A minibinder for corrinoid adenosyltransferase

The surface this binder covers, on corrinoid adenosyltransferase from Oleidesulfovibrio alaskensis, is a patch of loops and short helical stretches that mixes aromatic and charged side chains with exposed backbone. The 83-residue binder meets it mainly with three strands and its second helix. All structures and outcomes here come from a prediction model, and real binding may differ.

Target sequence: MLLIHTGNGKGKTTASIGIAIRALGQQMRVGFGQFMKRDGQAGEQNMLKQLLNDNFHAEGLGFFTREEDRKIHAAAAEKLVSWASAKLENLDLLVLDEALYALGCGLVSQAQLQGLIDKAGACGTHLVLSGRGLPGWLEKQADTVTEMTEVKHAYKSGVPATRGIEF

Starting binder: NVSKEEAKEMLKEFLKRELGKDYIIRLEIKKNGDVEILYLYVQYPKDLPEKELEKIDKALEKFYEWFHDNYSNINLVVLAEKQ

Modelled complex:
Amino acid sequence: MLLIHTGNGKGKTTASIGIAIRALGQQMRVGFGQFMKRDGQAGEQNMLKQLLNDNFHAEGLGFFTREEDRKIHAAAAEKLVSWASAKLENLDLLVLDEALYALGCGLVSQAQLQGLIDKAGACGTHLVLSGRGLPGWLEKQADTVTEMTEVKHAYKSGVPATRGIEF
Amino acid sequence: NVSKEEAKEMLKEFLKRELGKDYIIRLEIKKNGDVEILYLYVQYPKDLPEKELEKIDKALEKFYEWFHDNYSNINLVVLAEKQ
Repeated sequence: MLLIHTGNGKGKTTASIGIAIRALGQQMRVGFGQFMKRDGQAGEQNMLKQLLNDNFHAEGLGFFTREEDRKIHAAAAEKLVSWASAKLENLDLLVLDEALYALGCGLVSQAQLQGLIDKAGACGTHLVLSGRGLPGWLEKQADTVTEMTEVKHAYKSGVPATRGIEF
Repeated sequence: NVSKEEAKEMLKEFLKRELGKDYIIRLEIKKNGDVEILYLYVQYPKDLPEKELEKIDKALEKFYEWFHDNYSNINLVVLAEKQ
């Protein structure tokens, strides 16, 4: 299956970890790769390394903010894509965290991601992709898309439109 | 919904509030398959100290998160570039 965790709300990584834990509980072979993650945000990384050993891979250099650093970020993304491709045939489920962000900022191409999707299908490996900015070509292939949205209750009524979005 | 020029102006205003400076922002539209990506490049002086560039990094990440929390009609990438 192809599963996507997207949207502008928090919880995309947590949901992906939850699926990984559930799959491990069913004695599946699970991998977890992270694009773009900064050190220090990665409390889950220590536990994922303990649970998954060599089936955990993080090559992130942090949030991509400087065009001058594109080559080193792209090289890190390429290394993760290669790792994922090599792991797929030996896994029942693979999570690729922040794949949609890497795609959107041009660190991973559509062709590279499609290649992983095609290989996962050929191997019978479930693939979970996460991140903001879900393009239509990817949405069309997904079996499940879960959108994370922030719920805003406290100021629902009486909040002027000019005060929130327009300032 | 928001236009591409409005997104650029929002970033300019955000950086003024956060960093106290008016930045030149270059707008570029790139495609990833059938999806348009709006690239906003914040230009900085080539001699800017690393400490100050780190402030730009943090501001760009904050704006990226805020923008996508509030608007879904634009796929945005925000970057700093040397001028």

Each variant is built on, and compared with, the template, meaning the best design so far. Changes are always in the binder, and the residues they touch belong to the target.

The first variant changes Leu53 to Ala and Leu79 to Pro. Leu53, on the second helix, rests against Arg66, while Leu79, on the third strand, lies on Phe64 and Thr65. The variant comes out far behind in the prediction. Both new residues only graze the target. Lost packing is a likely cause, and proline may also distort the strand, but the two changes cannot be separated.

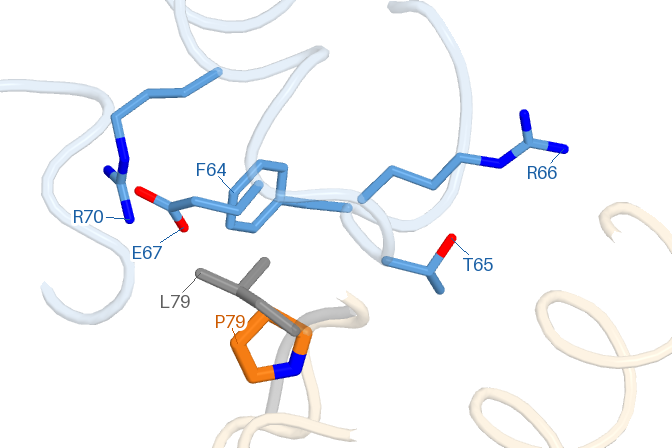
Leu79 to Pro near target Phe64, Thr65 and Arg66, with the old side chain gray, the new one orange and target residues blue. The close-ups each come from a single predicted structure, whose polar contacts are dashed; the text follows the consensus of the predictions, so the two can differ.

Next, Tyr44 goes to Gly and Leu79 to Phe. Tyr44, on the second strand, just brushes Glu68, and Leu79 covers Phe64 and Thr65. This variant ranks much lower. Phe79 keeps the leucine's partners, Gly44 has no steady contact, and binder Asp57 stops packing on Thr65. The ring may fit poorly, or the flexible glycine may loosen the sheet.

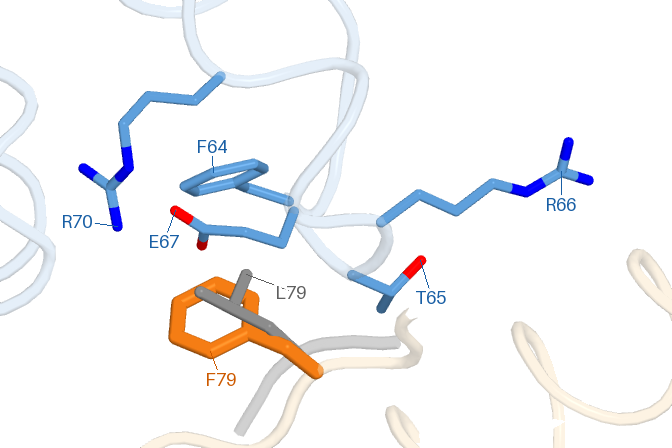
Leu79 to Phe beside target Phe64, Thr65 and Arg66.

Tyr41, which leans on Glu67 from the second strand, changes alone to Phe. The ranking is essentially unchanged, and the template stays. Phe41 still lies against Glu67, suggesting that the ring matters more here than the hydroxyl.

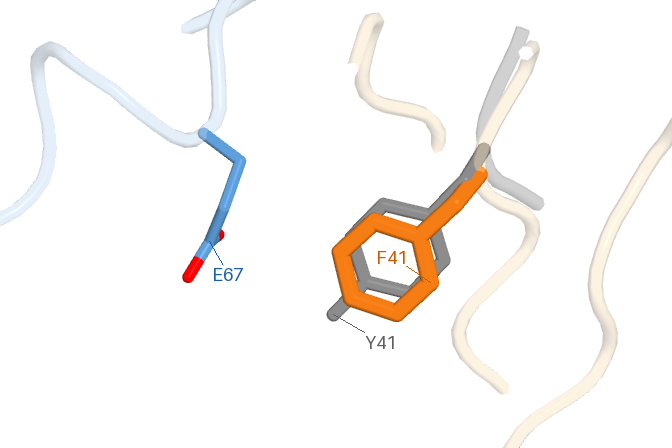
Tyr41 to Phe with target Glu67.

Ile37 to Lys alters a second-strand residue that scarcely reaches Gly104. By the model, this variant is less likely to bind. Lys37 actually packs on Gly104, so more contact is not enough. One possible cost is placing a charge near the target without a salt-bridge partner.

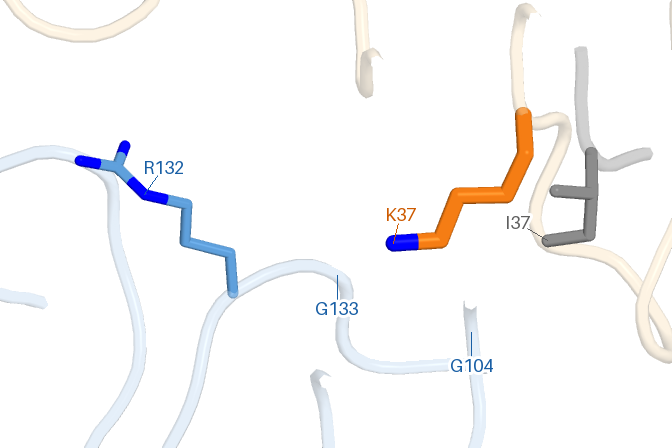
Ile37 to Lys near target Gly104, Arg132 and Gly133.

Tyr41 to Phe returns alongside Tyr64 to Val. Tyr41 touches Glu67, and Tyr64, on the second helix, spans Phe63 and Tyr101. The pair is predicted to weaken binding. Val64 reaches Phe63 but loses Tyr101, although binder His68 gains a hydrogen bond to Arg132. Since Phe41 alone made little difference, the likely cause is that valine is too short to bridge the two aromatic rings.

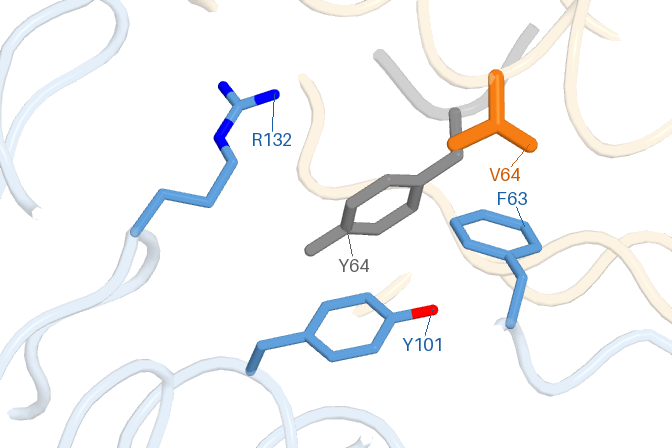
Tyr64 to Val with target Phe63, Tyr101 and Arg132.

Another variant takes Tyr41 to Asp and Leu79 to Asn, replacing the ring on Glu67 and the leucine on Phe64 and Thr65. It falls far behind in the prediction. The model cannot place the binder with any confidence, so there are no new contacts to read. Plausibly, small polar residues cannot replace this packing, and aspartate may repel Glu67.

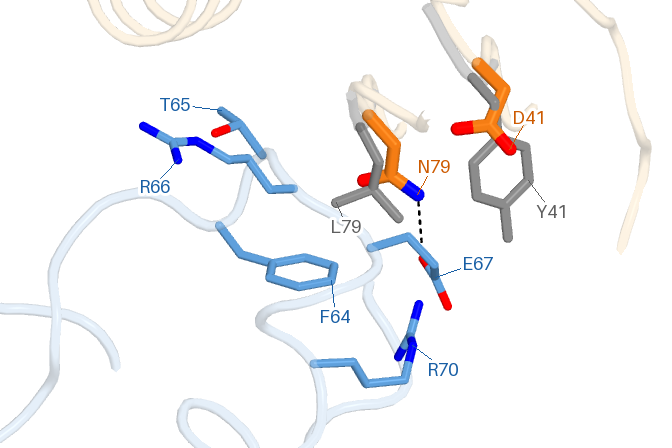
Leu79 to Asn and Tyr41 to Asp, shown with target Phe64, Thr65, Glu67 and Arg70.

Asn32, on the first strand against Leu103, now changes to Arg, while Tyr41, against Glu67, changes to Ser. The result ranks far lower. Arg32 packs on Gly104 and hydrogen-bonds to its backbone, but Ser41 has no lasting contact. Losing the ring may be the problem, though the arginine could share the blame.

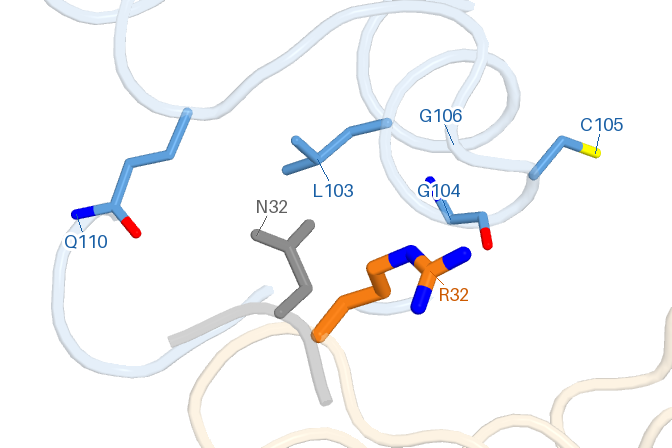
Asn32 to Arg beside target Leu103, Gly104 and Gln110.

Glu61 to Lys reverses the charge of a second-helix residue that lies on Phe63. This variant comes out ahead in the prediction and becomes the template. Lys61 still packs on Phe63, but the binder shifts. Its Asn32 leaves Leu103, settles against Ser109 and hydrogen-bonds to the backbone of Val108 and Gln110, while its Tyr39 loses a bond to Gly104. A positive charge may suit the aromatic face better, or the benefit may come from the new seating.

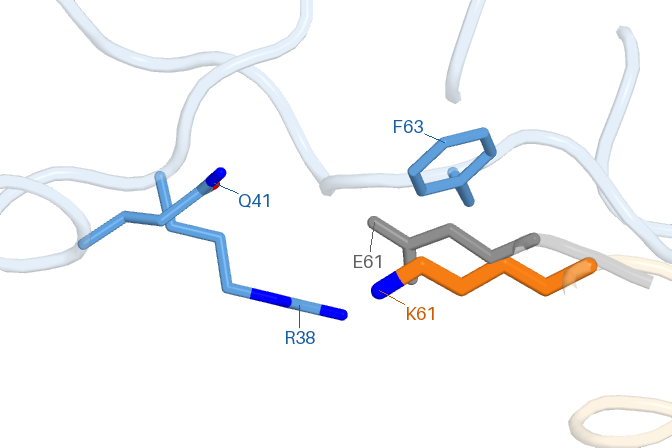
Glu61 to Lys with target Arg38, Gln41 and Phe63.

On this template, Tyr41 to Phe is paired with His68 to Phe. Tyr41 meets Glu67, while His68, on the second helix, packs on Arg132 and hydrogen-bonds through its backbone to Asn8. The model finds the variant much less likely to bind. Both rings keep their packing, but the Asn8 bond disappears. Phe41 was harmless on the earlier template, so suspicion falls on Phe68, which may be too bulky or nonpolar for this spot.

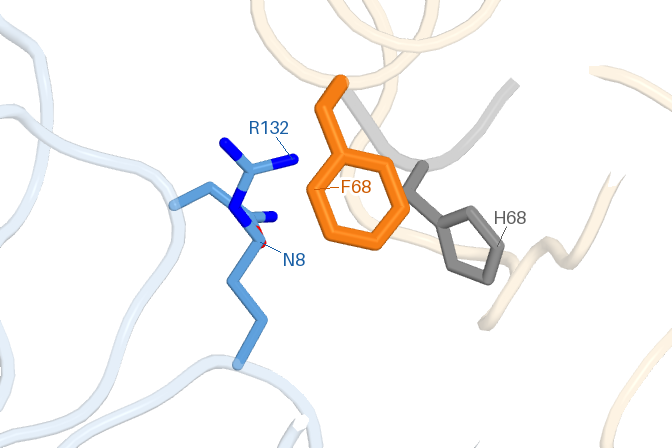
His68 to Phe near target Asn8 and Arg132.

Ile37, now lightly touching the stretch from Leu103 to Gly106, changes to Trp. The prediction comes out about level, so the template is kept. Trp37 packs on Tyr101, Gly104 and Arg132, but the binder shifts and its Asn32 gives up Val108, Ser109 and Gln110 to return to Leu103. The gains and losses appear to cancel.

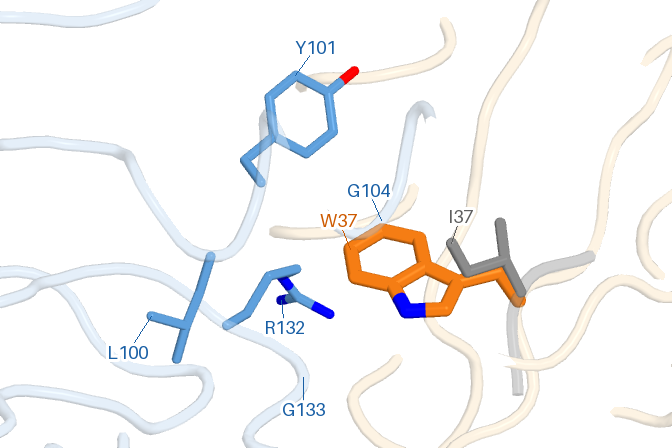
Ile37 to Trp near target Tyr101, Gly104 and Arg132, with the old binder laid onto the new pose.

Ala80 to Lys alters a third-strand residue whose backbone hydrogen-bonds to the backbone of Thr65 and Glu67. It is predicted to weaken binding sharply. Lys80 keeps only the Thr65 bond and presses its positive charge close to Arg66. That arginine loses its packing with binder Leu53 and Asp57, as well as its salt bridge to Asp57. Crowding and repulsion probably break up the whole cluster.

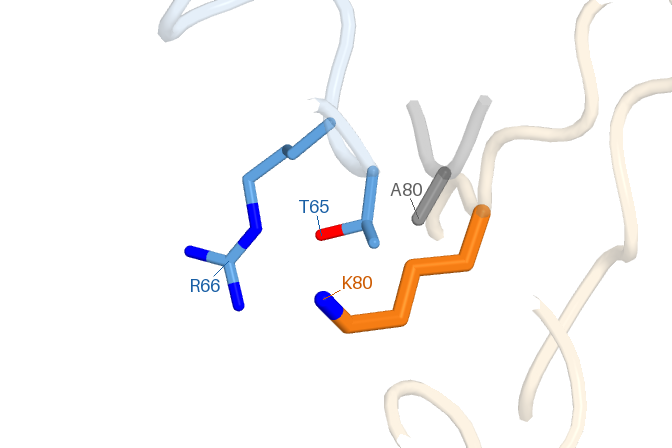
Ala80 to Lys beside target Thr65 and Arg66.

Tyr41 to Asp is then combined with Lys82 to Asn. The tyrosine rests on Glu67, and the lysine, on the third strand, forms a salt bridge with Glu68 in this template. The variant ranks well below it. Neither replacement holds a steady contact, and binder Asn32 and Asp34 lose their bonds to Gln110. Removing two contacts from this acidic stretch, while adding a negative charge, is a likely explanation.

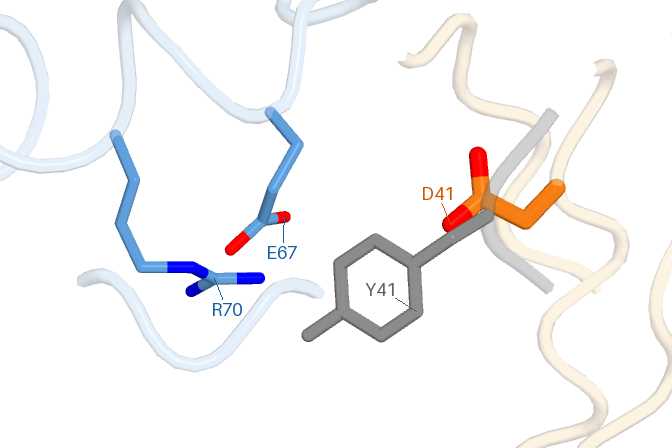
Tyr41 to Asp with target Glu67 and Arg70.

Two second-helix changes follow, Glu54 to Gln and Asp57 to Glu. Glu54 hardly touches Arg66, whereas Asp57 packs on Thr65 and Arg66, hydrogen-bonding to the first and forming a salt bridge with the second. Predicted binding stays about the same. Gln54 remains peripheral and Glu57 reproduces the aspartate's contacts, so either length of acidic side chain seems to serve.

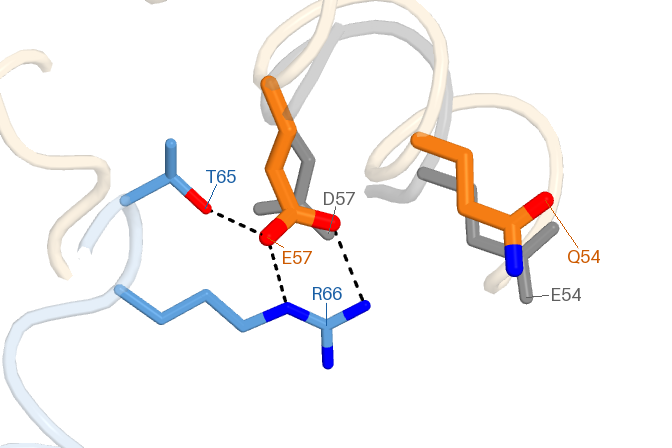
Asp57 to Glu and Glu54 to Gln beside target Thr65 and Arg66.

Asp57 to Glu also appears with Glu65 to Ile. Asp57 holds Thr65 and Arg66, while binder Glu65, on the same helix, only skims Arg132. This variant ranks neither higher nor lower, and the template stands. Glu57 again keeps the contacts, and Ile65 stays at the margin, presumably too remote to matter. Binder Tyr41 gains a hydrogen bond to Arg70 without evident benefit.

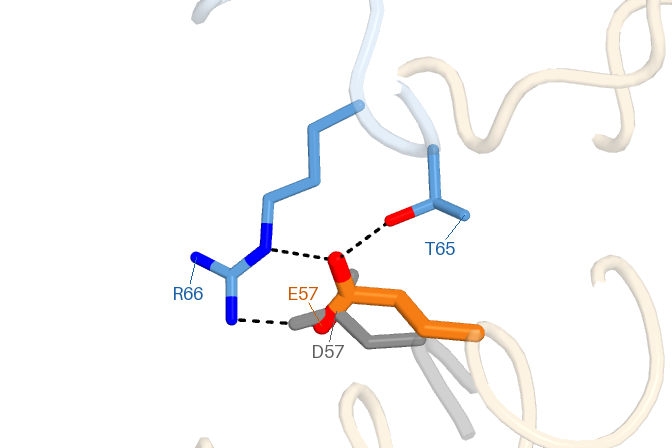
Asp57 to Glu with target Thr65 and Arg66.

Ile37 to Val and Lys82 to Glu replace the light contact along Leu103 to Gly106 and the salt bridge to Glu68. The variant comes out behind in the prediction. Val37 grazes only Gly104, Glu82 has no steady partner, and binder Asp34 loses a bond to Gln110. The missing salt bridge is a plausible cause, but the shorter valine may contribute.

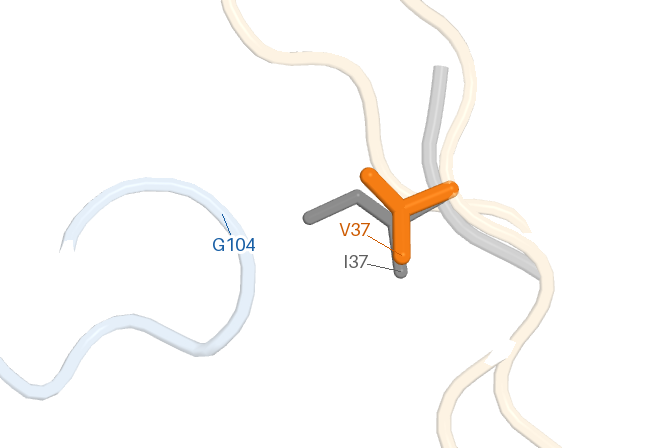
Ile37 to Val near target Gly104, with the old binder laid onto the new pose.

Gln43 changes to Leu and Val78 to Pro. Gln43, on the second strand, has no stable contact with the target, and Val78, on the third, only brushes Phe64 and Thr65. By the model, this variant is more likely to bind, and it becomes the template. Neither new residue touches the target more than before, yet binder Tyr39 and Tyr41 both gain hydrogen bonds to Arg70. The changes may subtly reshape the sheet, but their own contacts do not explain the gain, and neither can be credited alone.

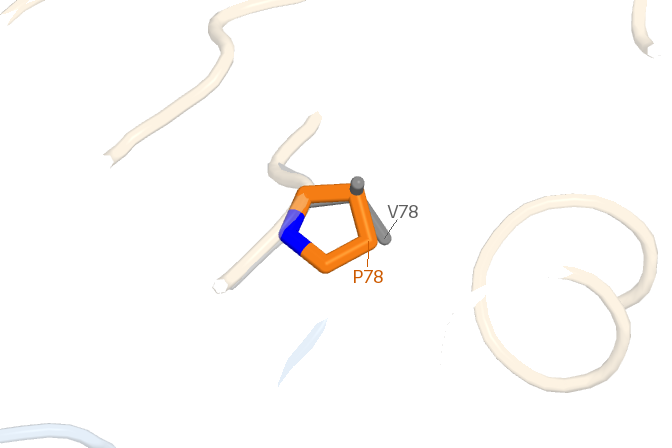
Val78 to Pro, with no target residue close enough to be drawn.

That variant is the best overall. It carries Gln43 to Leu, Glu61 to Lys and Val78 to Pro, ranks far higher than the start, and has a confidently predicted interface.

Final binder: NVSKEEAKEMLKEFLKRELGKDYIIRLEIKKNGDVEILYLYVLYPKDLPEKELEKIDKALKKFYEWFHDNYSNINLVPLAEKQ

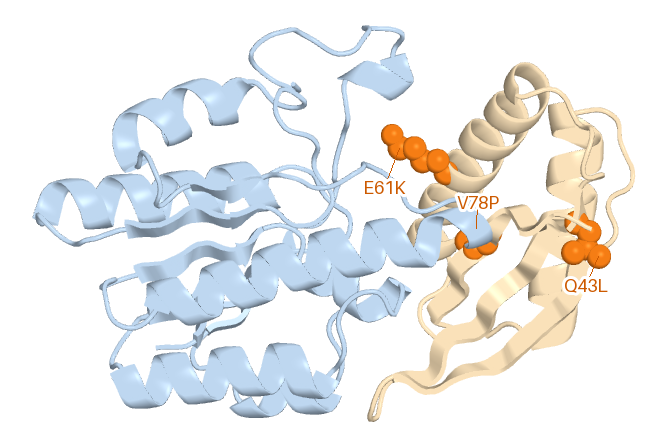
The final complex, with the target pale blue, the binder pale orange and side chains that differ from the start as orange spheres.

The predictions favor a binder that holds the target's stretch from Phe63 to Glu68. Binder position 57 suits an acid, Asp or Glu, paired with Thr65 and Arg66. Position 80 does well with a small alanine whose backbone bonds to the target, and poorly with lysine next to Arg66. Leucines at 53 and 79 and lysine at 82 look worth keeping, although each was changed only in combination. Position 41 appears to need an aromatic ring against Glu67, since every variant with Asp or Ser there ranks far lower.

Beside the target's Phe63, the model prefers lysine to glutamate at binder position 61, and tyrosine to valine at 64, where the ring also reaches Tyr101. Near Arg132, histidine seems a better choice than phenylalanine at 68. The best design also sets its Asn32 against the target backbone around Val108 and Gln110, and retains Leu43 and Pro78 as a pair. Position 37 tolerates isoleucine or tryptophan, but lysine is best avoided. Across this surface, extra contacts bring little predicted benefit when they displace existing ones or put like charges together.